Nanobody variants against a bacterial phosphatase

A tyrosine stands on a helix of bacterial 2,3-diketo-5-methylthio-1-phosphopentane phosphatase, in a site that combines nonpolar helical surface with loops carrying aspartates. This enzyme is our target, and the binder is a nanobody. Every structure and every effect on binding described here is computed by a predictive model, and none is measured.

The target sequence: MNRNKQRKALVSDFDGTISKIDFFYFVIAKLLTESDIQPWLDYQEGKITHIEALTRIFKKIRLDKEDFHKLVLELPIEECFIDTVKYCNENNIDFYIVSAGADYYIKVILEHLKVQNLVKLISNKSCYSKEEGLQIIEPDKTSPFYSIEYGISKKLVVESVRKDSDFTVFAGDGRPDIEAARLADKVFAKDLLLDLCKEANIKAKELTSYGEILEYLKDE

The starting nanobody: EVQLVESGGGVVQPGGSLRLSCAASGFNINLFDLYWYRQAAGIERELIASITSDGITEYVDSVKGRFTISRDNSENTMYLQMNSLRAEDTGLYYCTAIFYYGKSPSSRRSLEYWGQGTLVTVSS

Here is the predicted structure of the unmutated complex.
Amino acid sequence: MNRNKQRKALVSDFDGTISKIDFFYFVIAKLLTESDIQPWLDYQEGKITHIEALTRIFKKIRLDKEDFHKLVLELPIEECFIDTVKYCNENNIDFYIVSAGADYYIKVILEHLKVQNLVKLISNKSCYSKEEGLQIIEPDKTSPFYSIEYGISKKLVVESVRKDSDFTVFAGDGRPDIEAARLADKVFAKDLLLDLCKEANIKAKELTSYGEILEYLKDE
Amino acid sequence: EVQLVESGGGVVQPGGSLRLSCAASGFNINLFDLYWYRQAAGIERELIASITSDGITEYVDSVKGRFTISRDNSENTMYLQMNSLRAEDTGLYYCTAIFYYGKSPSSRRSLEYWGQGTLVTVSS
């Protein structure tokens, strides 16, 4: 009989997975104009990197810090997210949030929800000012998780997590998630990631709400 | 706080005109598709006019040629000009703003905002 319990990890995308809408879509919808979408369209056409697209969009924000935090806290969060974090903490399941977005708004949300000490956040470093907007700090090329396309390679994060975990659950919704999903033992996918997993013959369960992850973890 | 506030409703005689306004606050309408709905007593809410973020308009047959939807992104407001009003146009008029997003053609997600409505009564 194995005398050590199986170590499990949940590695979850934030934007569009924990949050009901990606933060950059939310910013565009709330603050910006139609011309401000062009960097995202350029990324989708392969003209610029994902991180460059977000950098250009986020730099356009001109709220004072207090109003920016209010906007961030309006971002809709999945109802079962907090319960899932608490369940993982109580059951020795490591909870990682891995994001190709920017850490500033994620940290504001996690601190507001009082779960910042229960999760491990891996995302692009960023800072905020009214004058410069939300600035993504140039990614450290020497980082073990560096990605030229995304700043943070979700693949490399999952590879590292799997060194210390016997079973990895991955959840995501977008193109940055495909290679991480390939490595995980259980995959929850929505939106573009679901389509990409089908095309790549990666077994994935359709993610309709975050509560399905919680129920899965409880049944195992 | 996000709000859509309709105004311009009231009582008017058949054949008359009204102009409804829908003022948005807490977000910019620029990238939203905008809609007017009508709800008469005892009837389900009916879509009557729409205008996309890039300005394409559509109308149901019962209001074509009489109603004109428009948007003024600089004033963060949309309008419904209602001409040649009929008794059948009586009802509660709602504005709606919908931002469609998603990373996949097969998955369409949206952010939707609704107003509280303004009453239009057409009677002699």

Numbering runs sequentially along each chain and follows no antibody scheme. The tyrosine is target Tyr25. At the start, the binder's CDR1 loop lies along the target from Ile28 to Ile37, while CDR3 covers Tyr25 and reaches target Asp22, Asp173 and Asp191. All substitutions are in the binder, and each variant is compared with the best so far, the working design.

What happens on changing leucine 31 to glycine in CDR1? The modelled interface holds steady. The leucine rests against target Ile28, Thr33, Glu34 and Ile37, whereas glycine only grazes Glu34. A new contact between binder Leu111 and target Phe26 may offset the loss. The working design keeps its leucine.

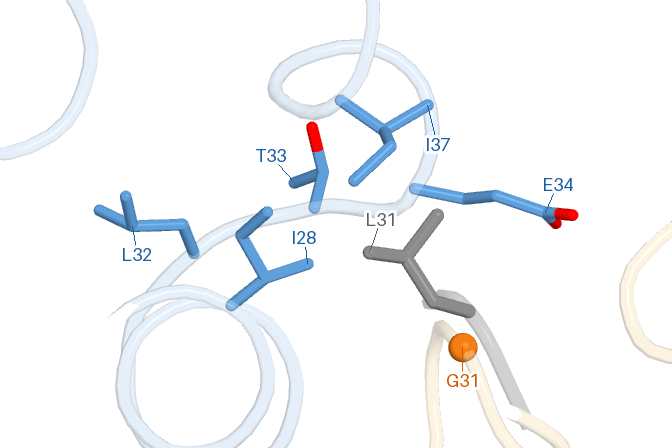
Leucine 31 to glycine, with the old side chain gray, the new residue orange, and target Ile28, Thr33, Glu34 and Ile37 blue. The close-ups each come from a single predicted structure, whose polar contacts are dashed; some don't hold up in repeat predictions, and the text doesn't count them.

How about asparagine 30 to leucine in CDR1, with phenylalanine 99 to isoleucine in CDR3? The modelled interface deteriorates sharply, and the binder can no longer be placed reliably. Asn30 had only brushed target Thr33, while Phe99 lay against target Tyr25 and Ala29. That makes the lost ring a suspect, though either substitution could be responsible.

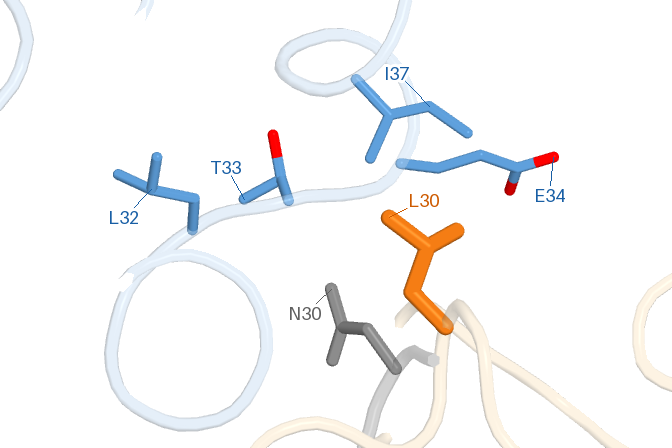
Asparagine 30 to leucine, near target Leu32, Thr33, Glu34 and Ile37.

Suppose we take asparagine 30 to serine, with serine 106 to threonine in CDR3? The modelled interface improves, and both enter the working design. Ser30 lightly touches target Leu32, Thr33 and Glu34, and Thr106 gives up the serine's hydrogen bond to target Asp195. Binder Phe99 gains contact with target Ile28, but the contacts do not clearly explain the improvement.

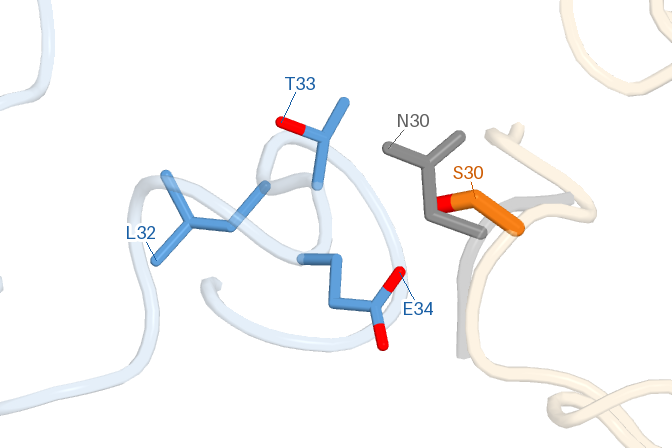
Asparagine 30 to serine, beside target Leu32, Thr33 and Glu34.

What follows from changing tyrosine 101 to methionine in CDR3? The modelled interface deteriorates badly, leaving no dependable pose. The tyrosine had hydrogen-bonded to the backbone of target Lys20 and leaned on target Ile21 and Tyr25. Flexible methionine has neither a hydroxyl nor a flat ring, which probably explains the loss.

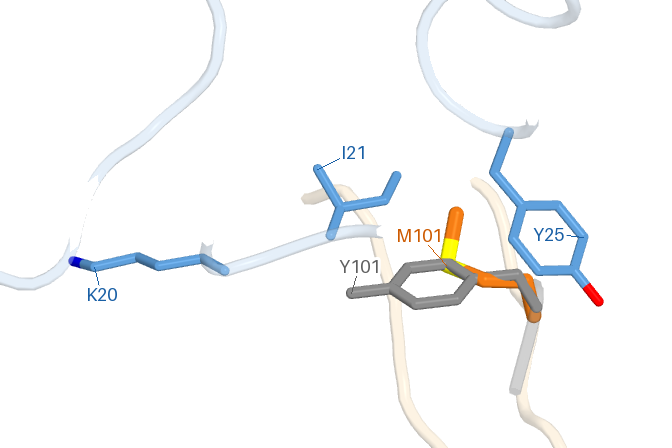
Tyrosine 101 to methionine, with target Lys20, Ile21 and Tyr25.

And lysine 103 to phenylalanine, further along that loop? The modelled interface is about as good as before, and lysine stays. Its salt bridges to target Asp22 and Asp173 give way to a ring resting on target Gln44, while binder Thr106 gains a hydrogen bond to target Asp195. Salt bridges carry a cost in displaced water, so their net value here may be modest.

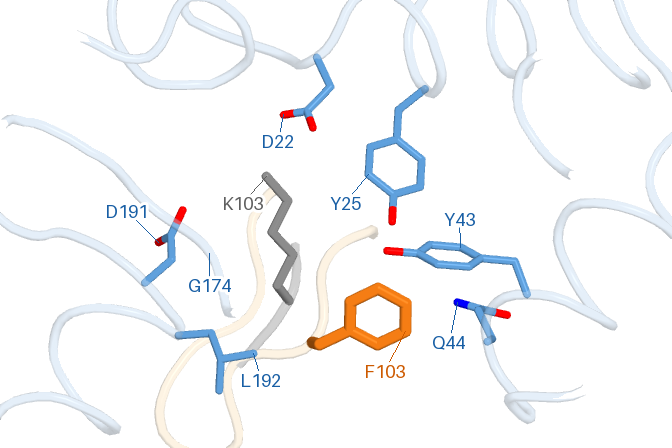
Lysine 103 to phenylalanine, among target Asp22, Tyr25, Tyr43, Gln44 and Asp191.

What does phenylalanine 32 to tryptophan do in CDR1? It improves the modelled interface and is carried forward. Both rings sit against target Ala29, but tryptophan, with its ring NH, also hydrogen-bonds to that residue's backbone. This plausibly steadies the loop, since binder Asn28 gains a backbone hydrogen bond to target Lys30, and binder Ser30 and Leu31 settle against target Thr33 and Ile28 respectively.

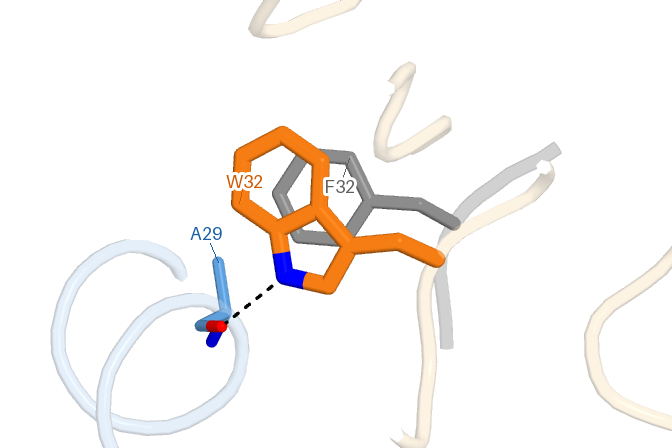
Phenylalanine 32 to tryptophan, next to target Ala29.

Where does threonine 106 to lysine take us? The modelled interface hardly changes, so threonine remains. The longer lysine lies against target Asp195, which threonine only skims, but forms no salt bridge. Binder Lys103 and Ser104 regain backbone hydrogen bonds to target Asp191 while binder Leu31 loses contact with target Ile28 and Glu34, so gains and losses may cancel.

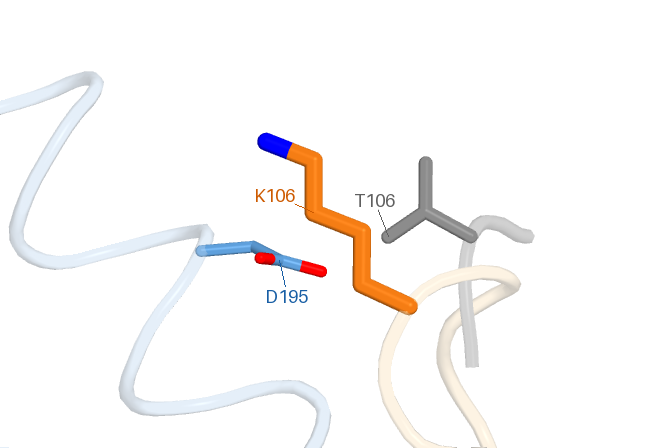
Threonine 106 to lysine, beside target Asp195.

What if we change phenylalanine 99 to glutamine and arginine 109 to histidine, both in CDR3? The modelled interface deteriorates severely, with no trustworthy placement of the binder. Phe99 had covered nonpolar target Ile28 and Ala29, and Arg109 had formed a salt bridge with target Asp191. Glutamine is polar, and histidine is shorter than arginine and mostly uncharged, so either could do the damage.

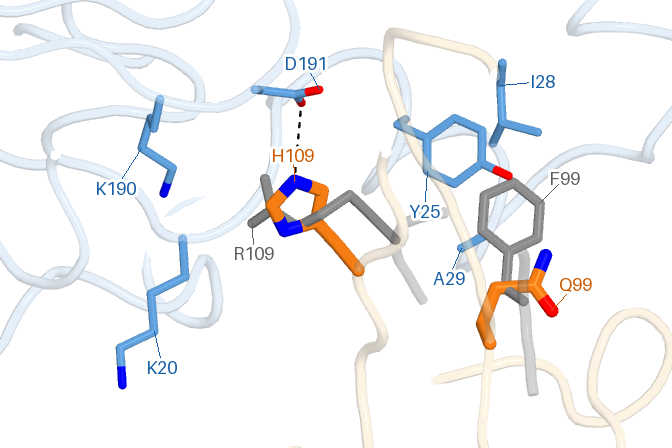
Phenylalanine 99 to glutamine and arginine 109 to histidine, with target Ile28, Ala29, Lys190 and Asp191.

How does tryptophan 32 to phenylalanine fare alongside lysine 103 to serine? A large deterioration of the modelled interface follows. Phe32 still meets target Ala29 but lacks the hydrogen bond. Ser103 loses the salt bridges to target Asp22 and Asp173, which binder Arg109 takes up. The earlier gain from tryptophan suggests that its removal matters, though serine's share is unknown.

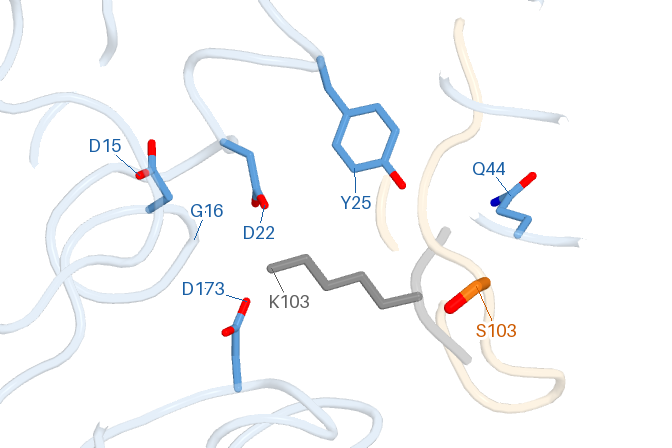
Lysine 103 to serine, near target Asp22, Tyr25, Gln44 and Asp173.

What would you expect from phenylalanine 99 to tyrosine? The modelled interface deteriorates. The ring keeps its contact with target Ala29 but loses Ile28, and new backbone hydrogen bonds elsewhere in CDR3 do not make up the difference. The added hydroxyl probably sits poorly on this nonpolar patch.

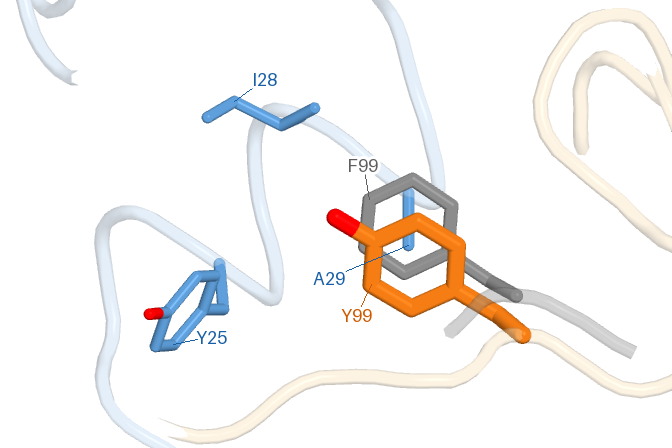
Phenylalanine 99 to tyrosine, with target Tyr25, Ile28 and Ala29.

What comes of combining glycine 26 to glutamine in CDR1 with lysine 103 to aspartate and threonine 106 to lysine? The modelled interface improves, and this variant becomes the working design. Gln26 keeps the backbone hydrogen bond to target Lys30, and Lys106 makes no lasting contact. Asp103 leaves the target's aspartates, hydrogen-bonds to target Tyr25 through both backbone and side chain, and rests on target Tyr43. Binder Tyr101 and Gly102 now reach target Trp40. CDR3 appears to resettle on these aromatic residues, although no single substitution can take the credit.

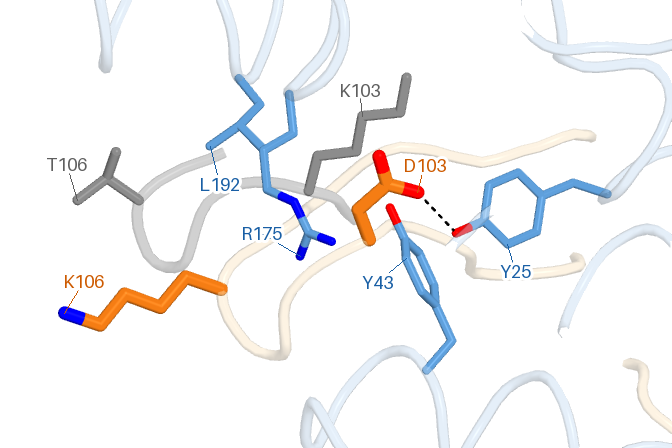
Lysine 103 to aspartate and threonine 106 to lysine, with the old binder overlaid on the new pose, near target Tyr25, Tyr43, Arg175 and Leu192.

Back in CDR1, what of glutamine 26 to glutamate with leucine 31 to valine? Here the modelled interface deteriorates greatly. Glu26 loses the backbone hydrogen bond to target Lys30, despite their opposite charges. The shorter valine keeps target Ile28 and Thr33 but misses Leu32, Glu34 and Ile37, and CDR3 loses contacts with target Trp40. Since glycine at 31 was tolerated earlier, lost bulk alone is a doubtful explanation.

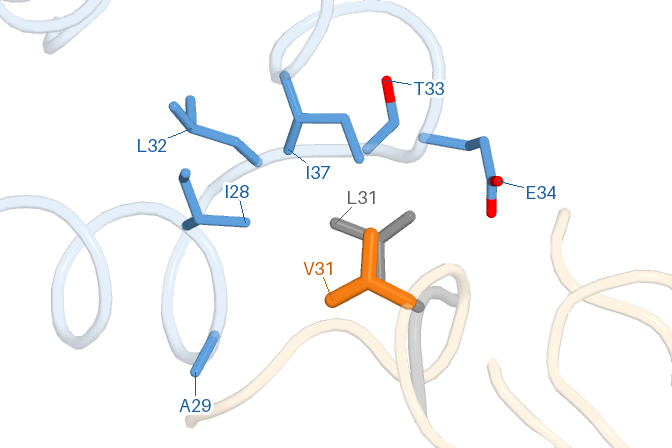
Leucine 31 to valine, among target Ile28, Leu32, Thr33, Glu34 and Ile37.

How does leucine 111 to isoleucine, late in CDR3, turn out? The modelled interface deteriorates. Leucine touches target Ile21 and Phe26, while isoleucine keeps only Ile21. The side chains are isomers, so the likely cause is shape, with isoleucine branching closer to the backbone.

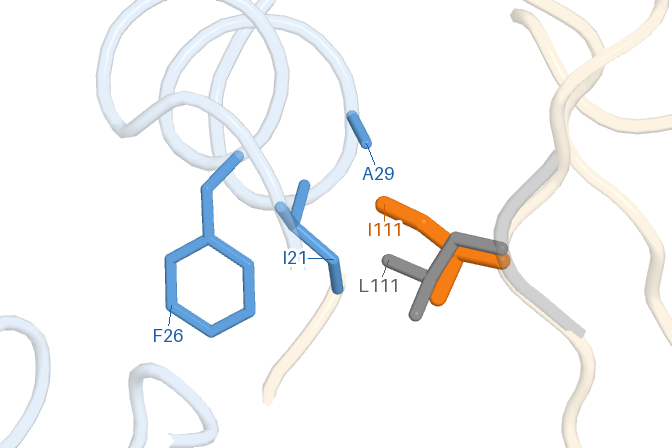
Leucine 111 to isoleucine, beside target Ile21, Phe26 and Ala29.

What results from phenylalanine 27 to tryptophan and asparagine 28 to glutamate in CDR1, plus tyrosine 113 to phenylalanine in CDR3? The modelled interface deteriorates steeply. Trp27 still lies on target Lys30, and Glu28 keeps its backbone bond there while adding contact with the target's Leu31. But Phe113 lacks the hydroxyl that bonded to Lys30, and binder Gln26 loses its bond to that lysine too. These losses may matter, though the substitutions cannot be separated.

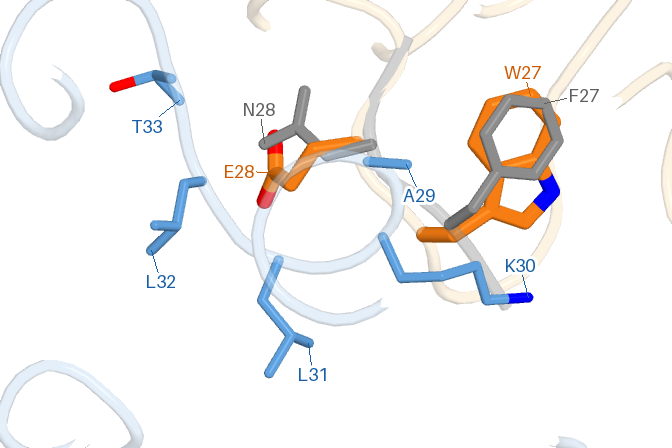
Phenylalanine 27 to tryptophan and asparagine 28 to glutamate, along target Ala29 to Thr33.

And glycine 102 to valine, in CDR3? With this the modelled interface deteriorates. The glycine backbone hydrogen-bonds to target Tyr25, Trp40 and Gln44, whereas valine scarcely reaches Tyr25. Binder Asp103 also leaves target Tyr43 and ends up near the like charges of target Asp22, Asp173 and Asp191. A branched side chain probably prevents the close approach that glycine allows.

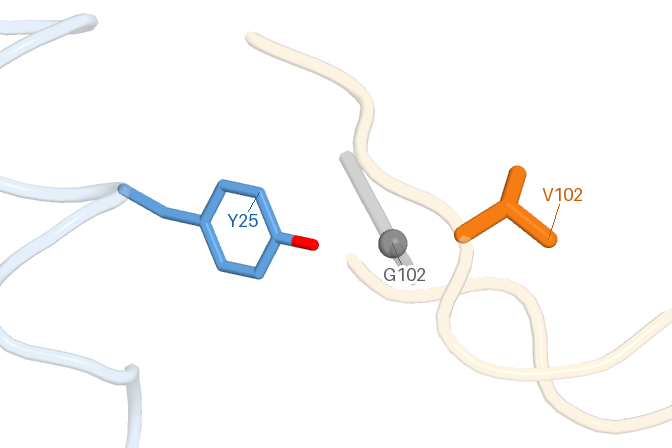
Glycine 102 to valine, next to target Tyr25.

What do phenylalanine 27 to leucine, leucine 31 to phenylalanine and leucine 111 to lysine do together? The modelled interface deteriorates drastically, and no reliable pose emerges. The original side chains had rested, in turn, on target Lys30, the patch around Ile28, and Ile21 with Phe26. A charge facing that last nonpolar pair is a plausible problem, but there are no new contacts to confirm it.

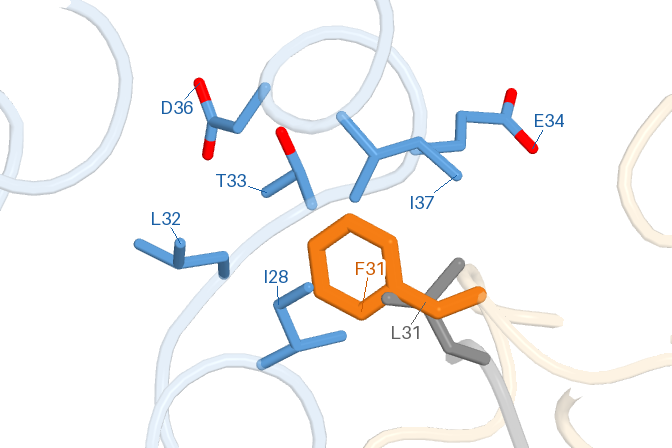
Leucine 31 to phenylalanine, with target Ile28, Leu32, Thr33, Glu34 and Ile37.

The best design overall therefore carries glycine 26 to glutamine, asparagine 30 to serine, phenylalanine 32 to tryptophan, lysine 103 to aspartate and serine 106 to lysine. Its interface is predicted with confidence and ranks far above that of the start.

Its sequence: EVQLVESGGGVVQPGGSLRLSCAASQFNISLWDLYWYRQAAGIERELIASITSDGITEYVDSVKGRFTISRDNSENTMYLQMNSLRAEDTGLYYCTAIFYYGDSPKSRRSLEYWGQGTLVTVSS

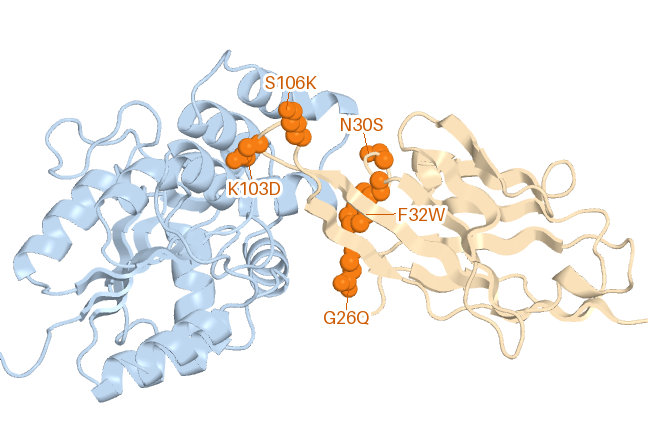
The whole final complex, with the target pale blue, the binder pale orange and side chains that differ from the start as orange spheres.

So what does this target want from a binder? In CDR1, the predictions favor tryptophan at 32, which both covers target Ala29 and bonds to its backbone. Less directly, they support a small serine at 30, leucine at 31, and a hold on target Lys30 through the binder backbone at 26 and 28, the ring of Phe27 and the hydroxyl of Tyr113.

In CDR3 they favor phenylalanine at 99, tyrosine at 101, glycine at 102 and leucine at 111, fitted to the target's aromatic and nonpolar surface around Tyr25, Phe26 and Trp40. In the best design, binder Arg109 pairs with the target's aspartates while binder Asp103 bonds to target Tyr25, so position 103 need not be positive. Position 106 accepts several side chains. What the predictions most clearly argue against is adding a hydroxyl at 99, trading the ring at 101 for a flexible chain, putting bulk at 102, or moving the branch at 111.